Student: The target is a sulfur relay protein of the TusE/DsrC/DsvC family from Thiofilum, and the binder is a nanobody, numbered straight along its chain. These are the starting sequences.
Target: MPSILQTVKRDNEGYLLNPDDWSETLMEQLATEQALVLSAEQRSIVLFIREYYEANATVPEARKLLKYMREQWGEDKGTRKYLYQLFPHGYAQQACKMAGMRKPLKLMLDV
Starting binder: QVQLQESGGGLVQAGGSLRLSCAASGNISISGESGWYRQAPGKEREFVAAIDSEDETDYADSVKGRFTISRDNAKNTVYLQMNSLKPEDTAVYYCASHNGYYWGQGTQVTVSS
Where does the binder sit?

Tutor: On a face of helices and loops. The target's R63 and R80 give it positive charge, with E61 close by. Y84, Y91, A92, Q93 and C96 line another part, and K106, L109 and D110 lie near the chain's end. In the starting model, the binder's E33 and D58 form salt bridges with R80, D52 and E54 pair with R63, and Y101 packs on A92, Q93, P104 and L109. All of this is computed: a model predicts the structures and scores the interfaces, and no assay has tested whether anything binds.

Student: Take the first mutant: N to F at position 27, E to D at 33 and A to L at 50. What do these edits do to affinity for the target?

Tutor: They lower it, by a large predicted margin, so the start stays the running best. N27 had a backbone H-bond to the target's K106, E33 a salt bridge with R80, and A50 packed on R80. The mutant has no reliable docked position, so its new contacts can't be read. Perhaps leucine is too bulky beside R80, but the edits came together.

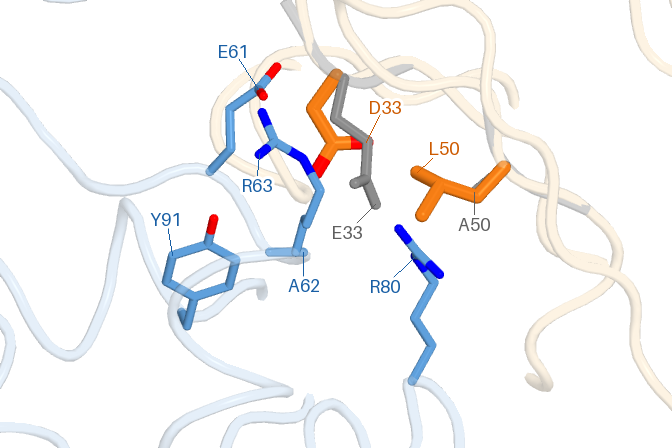
E to D at 33 and A to L at 50, near the target's E61, R63, R80 and Y91, with old side chains gray, new ones orange and target residues blue, laid onto the earlier pose. The close-ups each come from a single predicted structure, whose polar contacts are dashed; the discussion ignores those that don't recur across predictions.

Student: Next, E to M at 33, G to D at 100 and Y to H at 101. Do they impair binding?

Tutor: Yes, binding is predicted to be badly impaired, and the start stands. E33 held R80, G100 made only glancing contact, and Y101 packed on A92, Q93, P104 and L109. The model again finds no dependable placement. Uncharged methionine cannot replace E33's salt bridge, which may be part of the trouble.

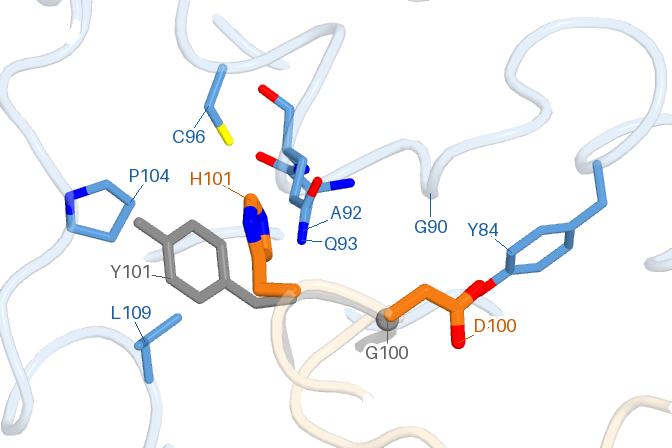
G to D at 100 and Y to H at 101, near the target's Y84, A92, Q93 and L109, laid onto the earlier pose.

Student: What about I to P at 28 with E to S at 54? Upgrade or downgrade?

Tutor: Neither; it is a predicted sideways move, and the start is kept. P28 loses I28's packing on the target's K106, and N27's backbone H-bond there goes too. S54 swaps a salt bridge with R63 for an H-bond, while D58 now also packs on R80. Keeping a polar link to R63 may have limited the cost.

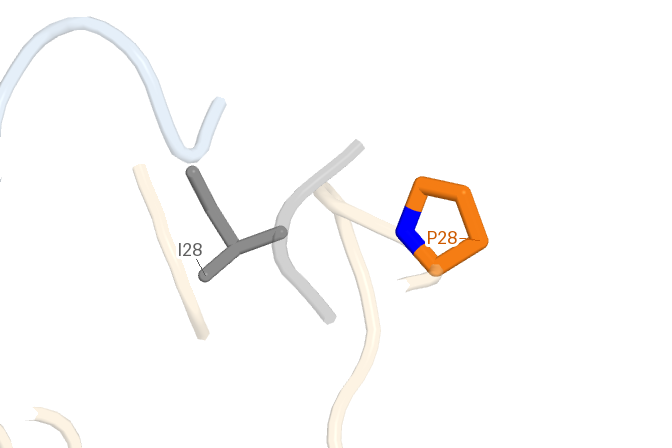
I to P at 28, with the old binder laid onto the new pose and no target residue close enough to be drawn.

Student: Now S to R at 31, H to N at 98 and Y to F at 101. Does the mutant improve, impair or maintain binding?

Tutor: It likely improves it, by the prediction, and becomes the running best. R31 only grazes the target's D110. N98 gives up H98's H-bond to D110 but gains one to the backbone of L109. F101 keeps Y101's packing and its backbone H-bond to Q93, which suggests that the aromatic ring matters more here than the hydroxyl.

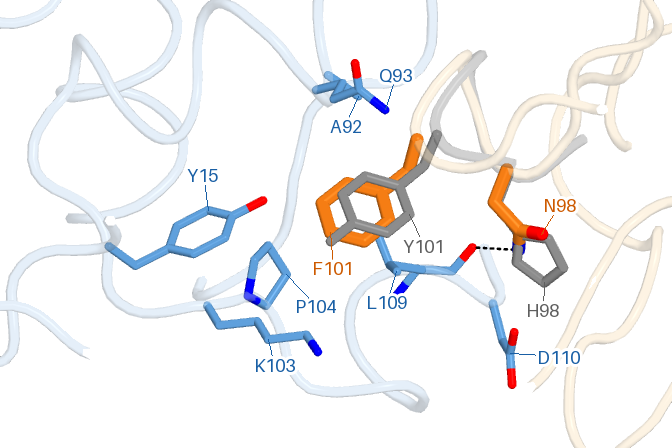
H to N at 98 and Y to F at 101, near the target's A92, Q93, P104, L109 and D110.

Student: On that background, N to Y at 99 and G to D at 100. Do they compromise binding relative to the running best?

Tutor: No, the mutant is a predicted improvement and is carried forward. N99 packed on the target's Y91; Y99 instead packs on V59 and E61 and H-bonds to V59's backbone. D100 turns glancing contact into H-bonds with Y84 and the backbones of Y91, A92 and Q93. A polar acid where glycine had no side chain plausibly helps. D100 also appeared in a failed mutant, so its company matters.

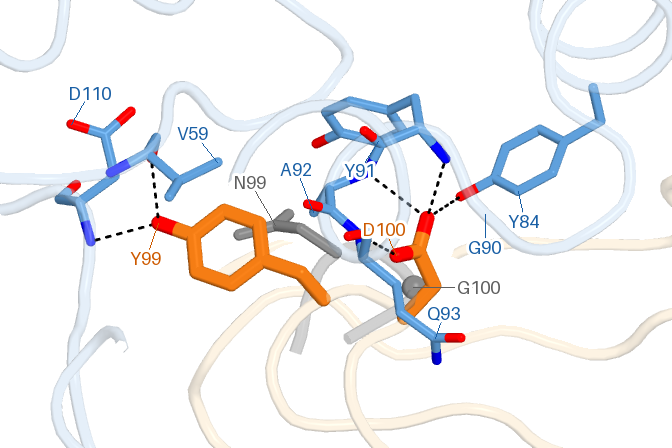
N to Y at 99 and G to D at 100, near the target's V59, Y84, Y91, A92 and Q93.

Student: R to G at 31 and Y to R at 102: what happens to affinity?

Tutor: It drops sharply in the prediction, and the running best stays. Neither R31 nor Y102 had a steady target contact, and the mutant's docking is too uncertain to read, so contacts don't explain the fall. One possibility is that R102 puts positive charge near the target's K103 and K106.

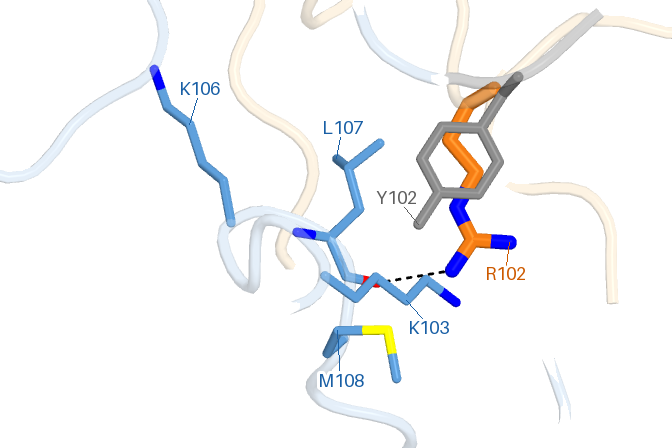
Y to R at 102, near the target's K103, K106, L107 and M108.

Student: Do N to S at 27, D to N at 100 and F to S at 101 impair binding?

Tutor: Yes, severely, as modelled, so the running best holds. The binder shifts on the target. N100 keeps packing on Y84 but loses D100's H-bonds, and S101 touches only Q93 where F101 also packed on V59, A92, C96 and P104. Position 27 makes only slight contact either way. Serine is probably too small and polar to fill F101's place.

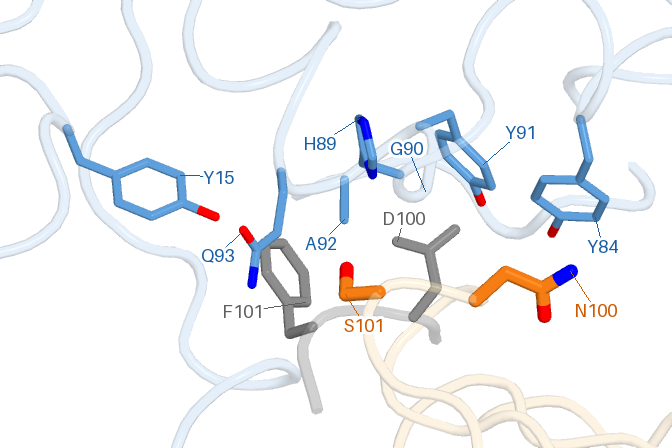
D to N at 100 and F to S at 101, near the target's Y84, Y91, A92 and Q93.

Student: E to Q at 33, D to W at 58 and F to L at 101: upgrade or downgrade?

Tutor: A steep predicted downgrade; the running best is unchanged. E33 and D58 both had salt bridges with the target's R80, and F101 packed across V59, A92, Q93, C96 and P104. No trustworthy pose shows what replaces them. Losing both acids opposite R80 is a likely contributor.

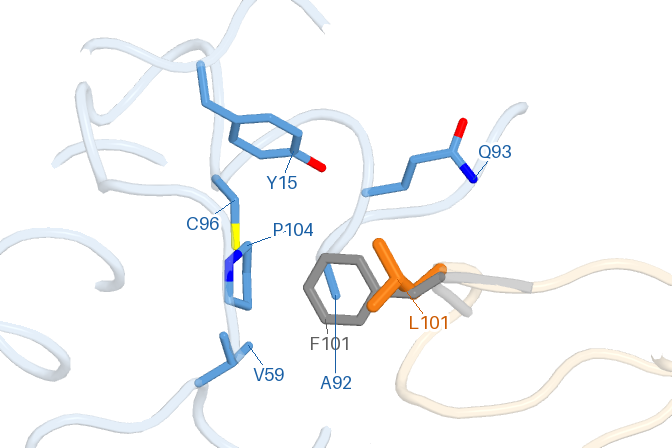
F to L at 101, near the target's V59, A92, Q93, C96 and P104, laid onto the earlier pose.

Student: Then D to E at 52 and Y to H at 99. Improve, impair or maintain?

Tutor: Likely impair, to a plain degree, so the running best remains. E52 keeps the salt bridge with the target's R63 and adds one with R80, yet still sits near like-charged E61. H99 packs on E61 and Y91 but loses Y99's contacts with V59. That loss may outweigh the added salt bridge.

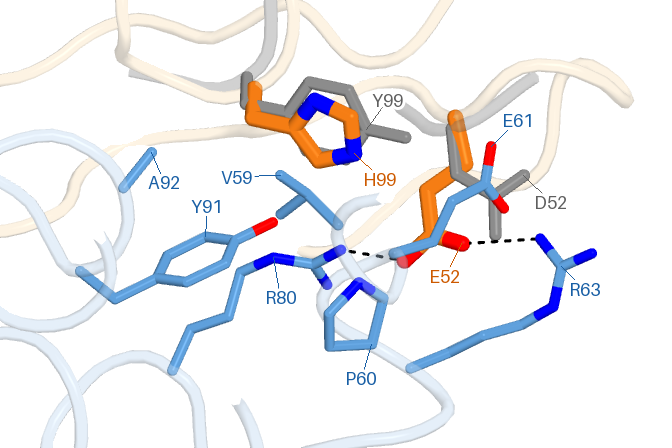
D to E at 52 and Y to H at 99, near the target's V59, E61, R63, R80 and Y91.

Student: Do N to F at 98, Y to G at 99 and D to G at 100 compromise binding?

Tutor: Yes, the mutant is predicted to be worse, and it is set aside. F98 gains packing on the target's V59, L107 and L109. G99 makes only slight contact, while G100 keeps a backbone H-bond to Q93 but none of D100's side-chain bonds. The binder also shifts. Glycine has no side chain to do the work of Y99 or D100, a probable reason.

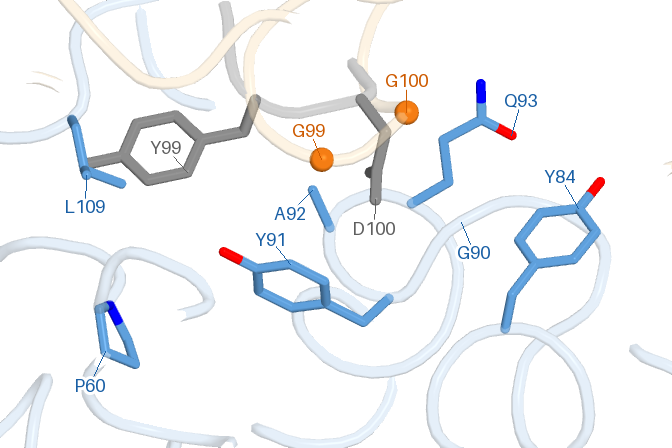
Y to G at 99 and D to G at 100, near the target's Y84, Y91, A92 and Q93.

Student: What do R to L at 31 and S to A at 53 do to affinity?

Tutor: They lower it greatly in the prediction, and the running best stands. Position 31 has no steady target contact before or after. S53 made H-bonds to E61 through both backbone and side chain; A53 barely meets it. Alanine lacks the hydroxyl, which probably matters beside an acid.

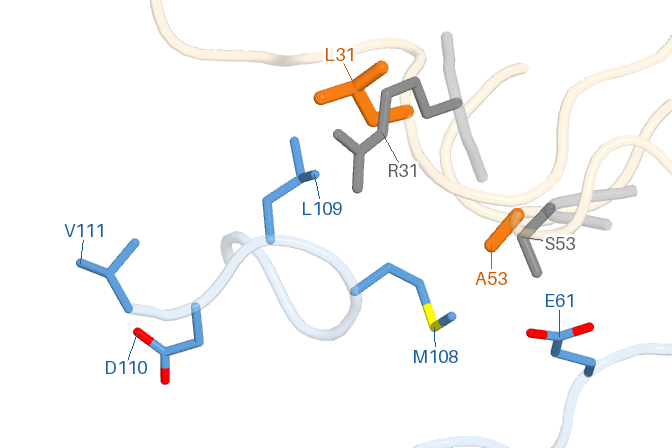
R to L at 31 and S to A at 53, near the target's E61, L109 and D110.

Student: Would S to F at 29, D to H at 52 and Y to T at 99 impair binding?

Tutor: Yes, heavily, by the model's estimate, so nothing is carried forward. S29 had no steady contact, D52 held the target's R63, and Y99 packed on V59 and E61. The mutant's position is unresolved. Threonine lacks tyrosine's ring, which may leave V59 poorly covered.

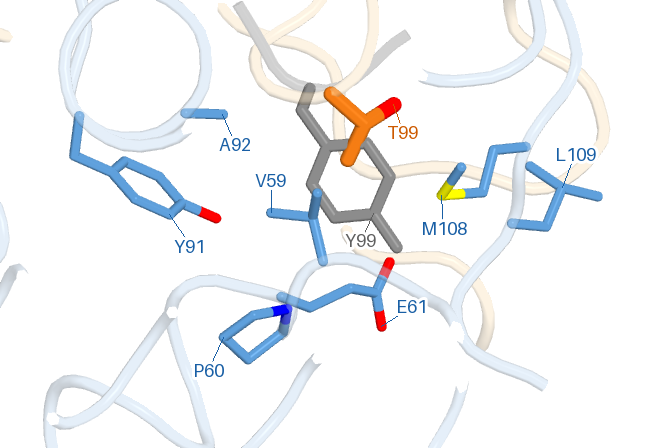
Y to T at 99, near the target's V59, E61, Y91 and A92, laid onto the earlier pose.

Student: S to G at 29, E to Y at 54 and Y to F at 102: an upgrade or a downgrade?

Tutor: A predicted downgrade, plain in size; the running best stays. Y54 packs on the target's R63 but loses E54's salt bridge, and F102 gains packing on L109. Elsewhere, E33 loses its H-bond to A62's backbone and S53 its backbone H-bond to E61. Giving up an acid opposite R63 is a reasonable suspect.

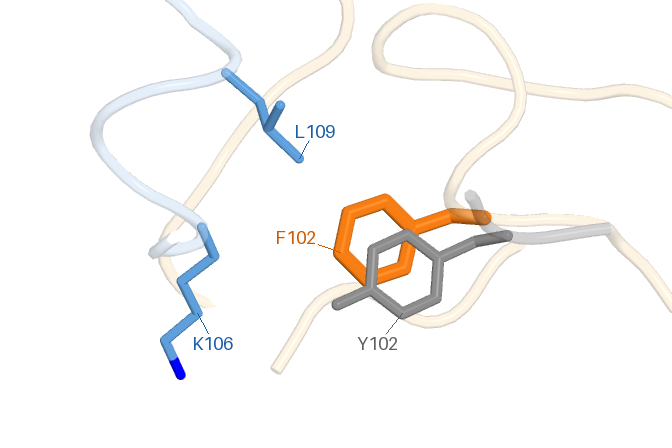
Y to F at 102, near the target's K106 and L109.

Student: S to N at 34, D to Y at 52 and E to D at 54. What is the estimate?

Tutor: Binding likely improves, and this mutant becomes the running best. N34 has no steady target contact. D54 keeps the salt bridge with the target's R63. Y52 gives up D52's salt bridge there but packs on E61 and R63 and H-bonds to R80. Removing D52's negative charge from beside E61 may help.

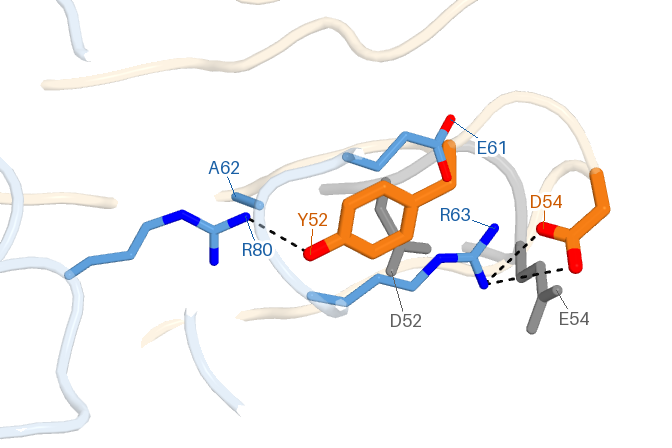
D to Y at 52 and E to D at 54, near the target's E61, A62, R63 and R80.

Student: From there, A to Q at 50, D to Q at 54 and N to F at 98. Do they compromise binding?

Tutor: Yes, by a wide predicted margin, and the running best is kept. A50 and N98 made only light contact, but D54 held the target's R63. The mutant's pose is too unsure to interpret. Neutral glutamine cannot form D54's salt bridge, a likely part of the loss.

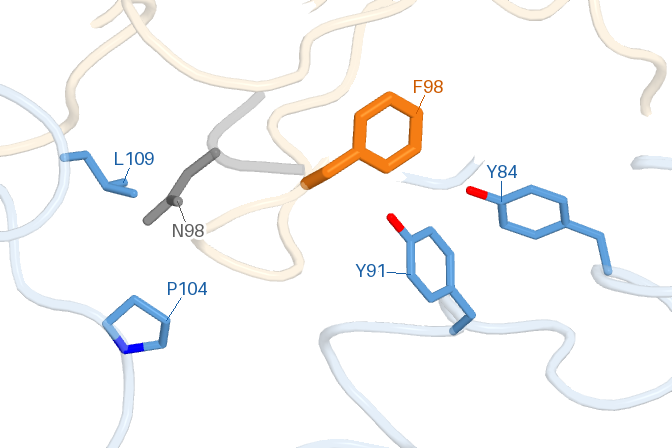
N to F at 98, near the target's Y84, Y91, P104 and L109, laid onto the earlier pose.

Student: And S to F at 29, G to A at 32 and Y to R at 99: what happens to affinity?

Tutor: It falls steeply in the prediction, so the running best survives. S29 now packed on the target's K106 and L109 and H-bonded to D110; Y99 bonded to T58 and V59's backbone. No clear pose emerges for the mutant. Phenylalanine cannot make S29's side-chain H-bond, which may contribute.

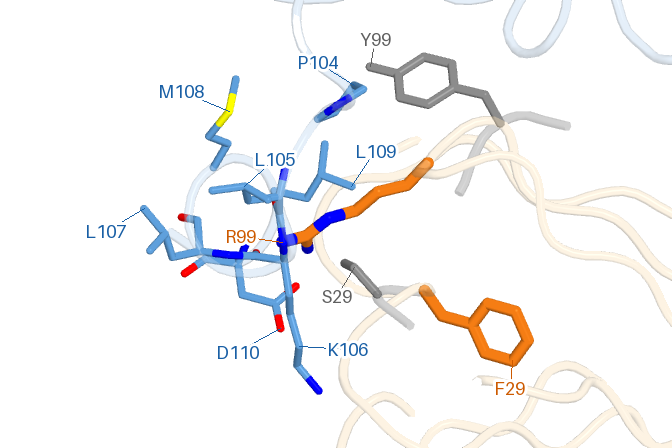
S to F at 29 and Y to R at 99, near the target's K106, L109 and D110, laid onto the earlier pose.

Student: Which design is best overall, then?

Tutor: The mutant that brought in N34, Y52 and D54, on top of R31, N98, Y99, D100 and F101. It is predicted to be far better than the start.
Final binder: QVQLQESGGGLVQAGGSLRLSCAASGNISIRGENGWYRQAPGKEREFVAAIYSDDETDYADSVKGRFTISRDNAKNTVYLQMNSLKPEDTAVYYCASNYDFYWGQGTQVTVSS

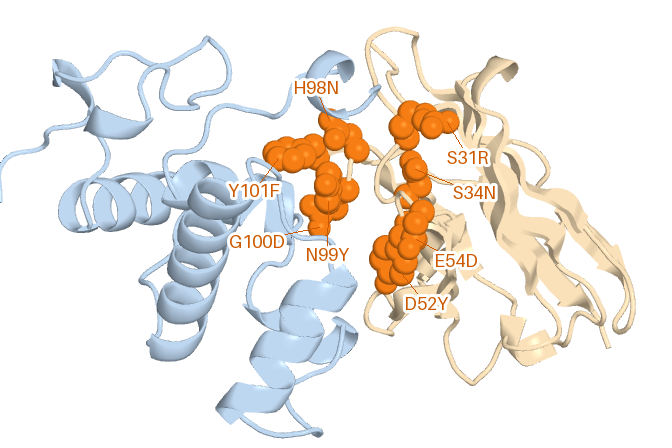
The whole final complex, target pale blue and binder pale orange, with the side chains that differ from the start as orange spheres.

Student: What does this target want from a binder?

Tutor: The predictions favor acids facing its arginines: E33 toward R80 and D54 toward R63. Every replacement tried at E33 came in a failing mutant, even aspartate. At 54, serine was tolerated once, but tyrosine and glutamine came with losses. Y52 suits the ground between E61, R63 and R80, and S53 should keep its hydroxyl for E61.

In the third loop, they favor a large aromatic with a hydroxyl at 99, reaching T58, V59 and E61; an acid at 100 for Y84 and the backbone from Y91 to Q93; and a phenylalanine at 101, packed among A92, Q93, C96 and P104. Avoid small or polar stand-ins at 101, bulk at 29 and 50, and arginine at 102 near the lysines. These edits were always tested in groups, so each lesson is a lead rather than an isolated effect.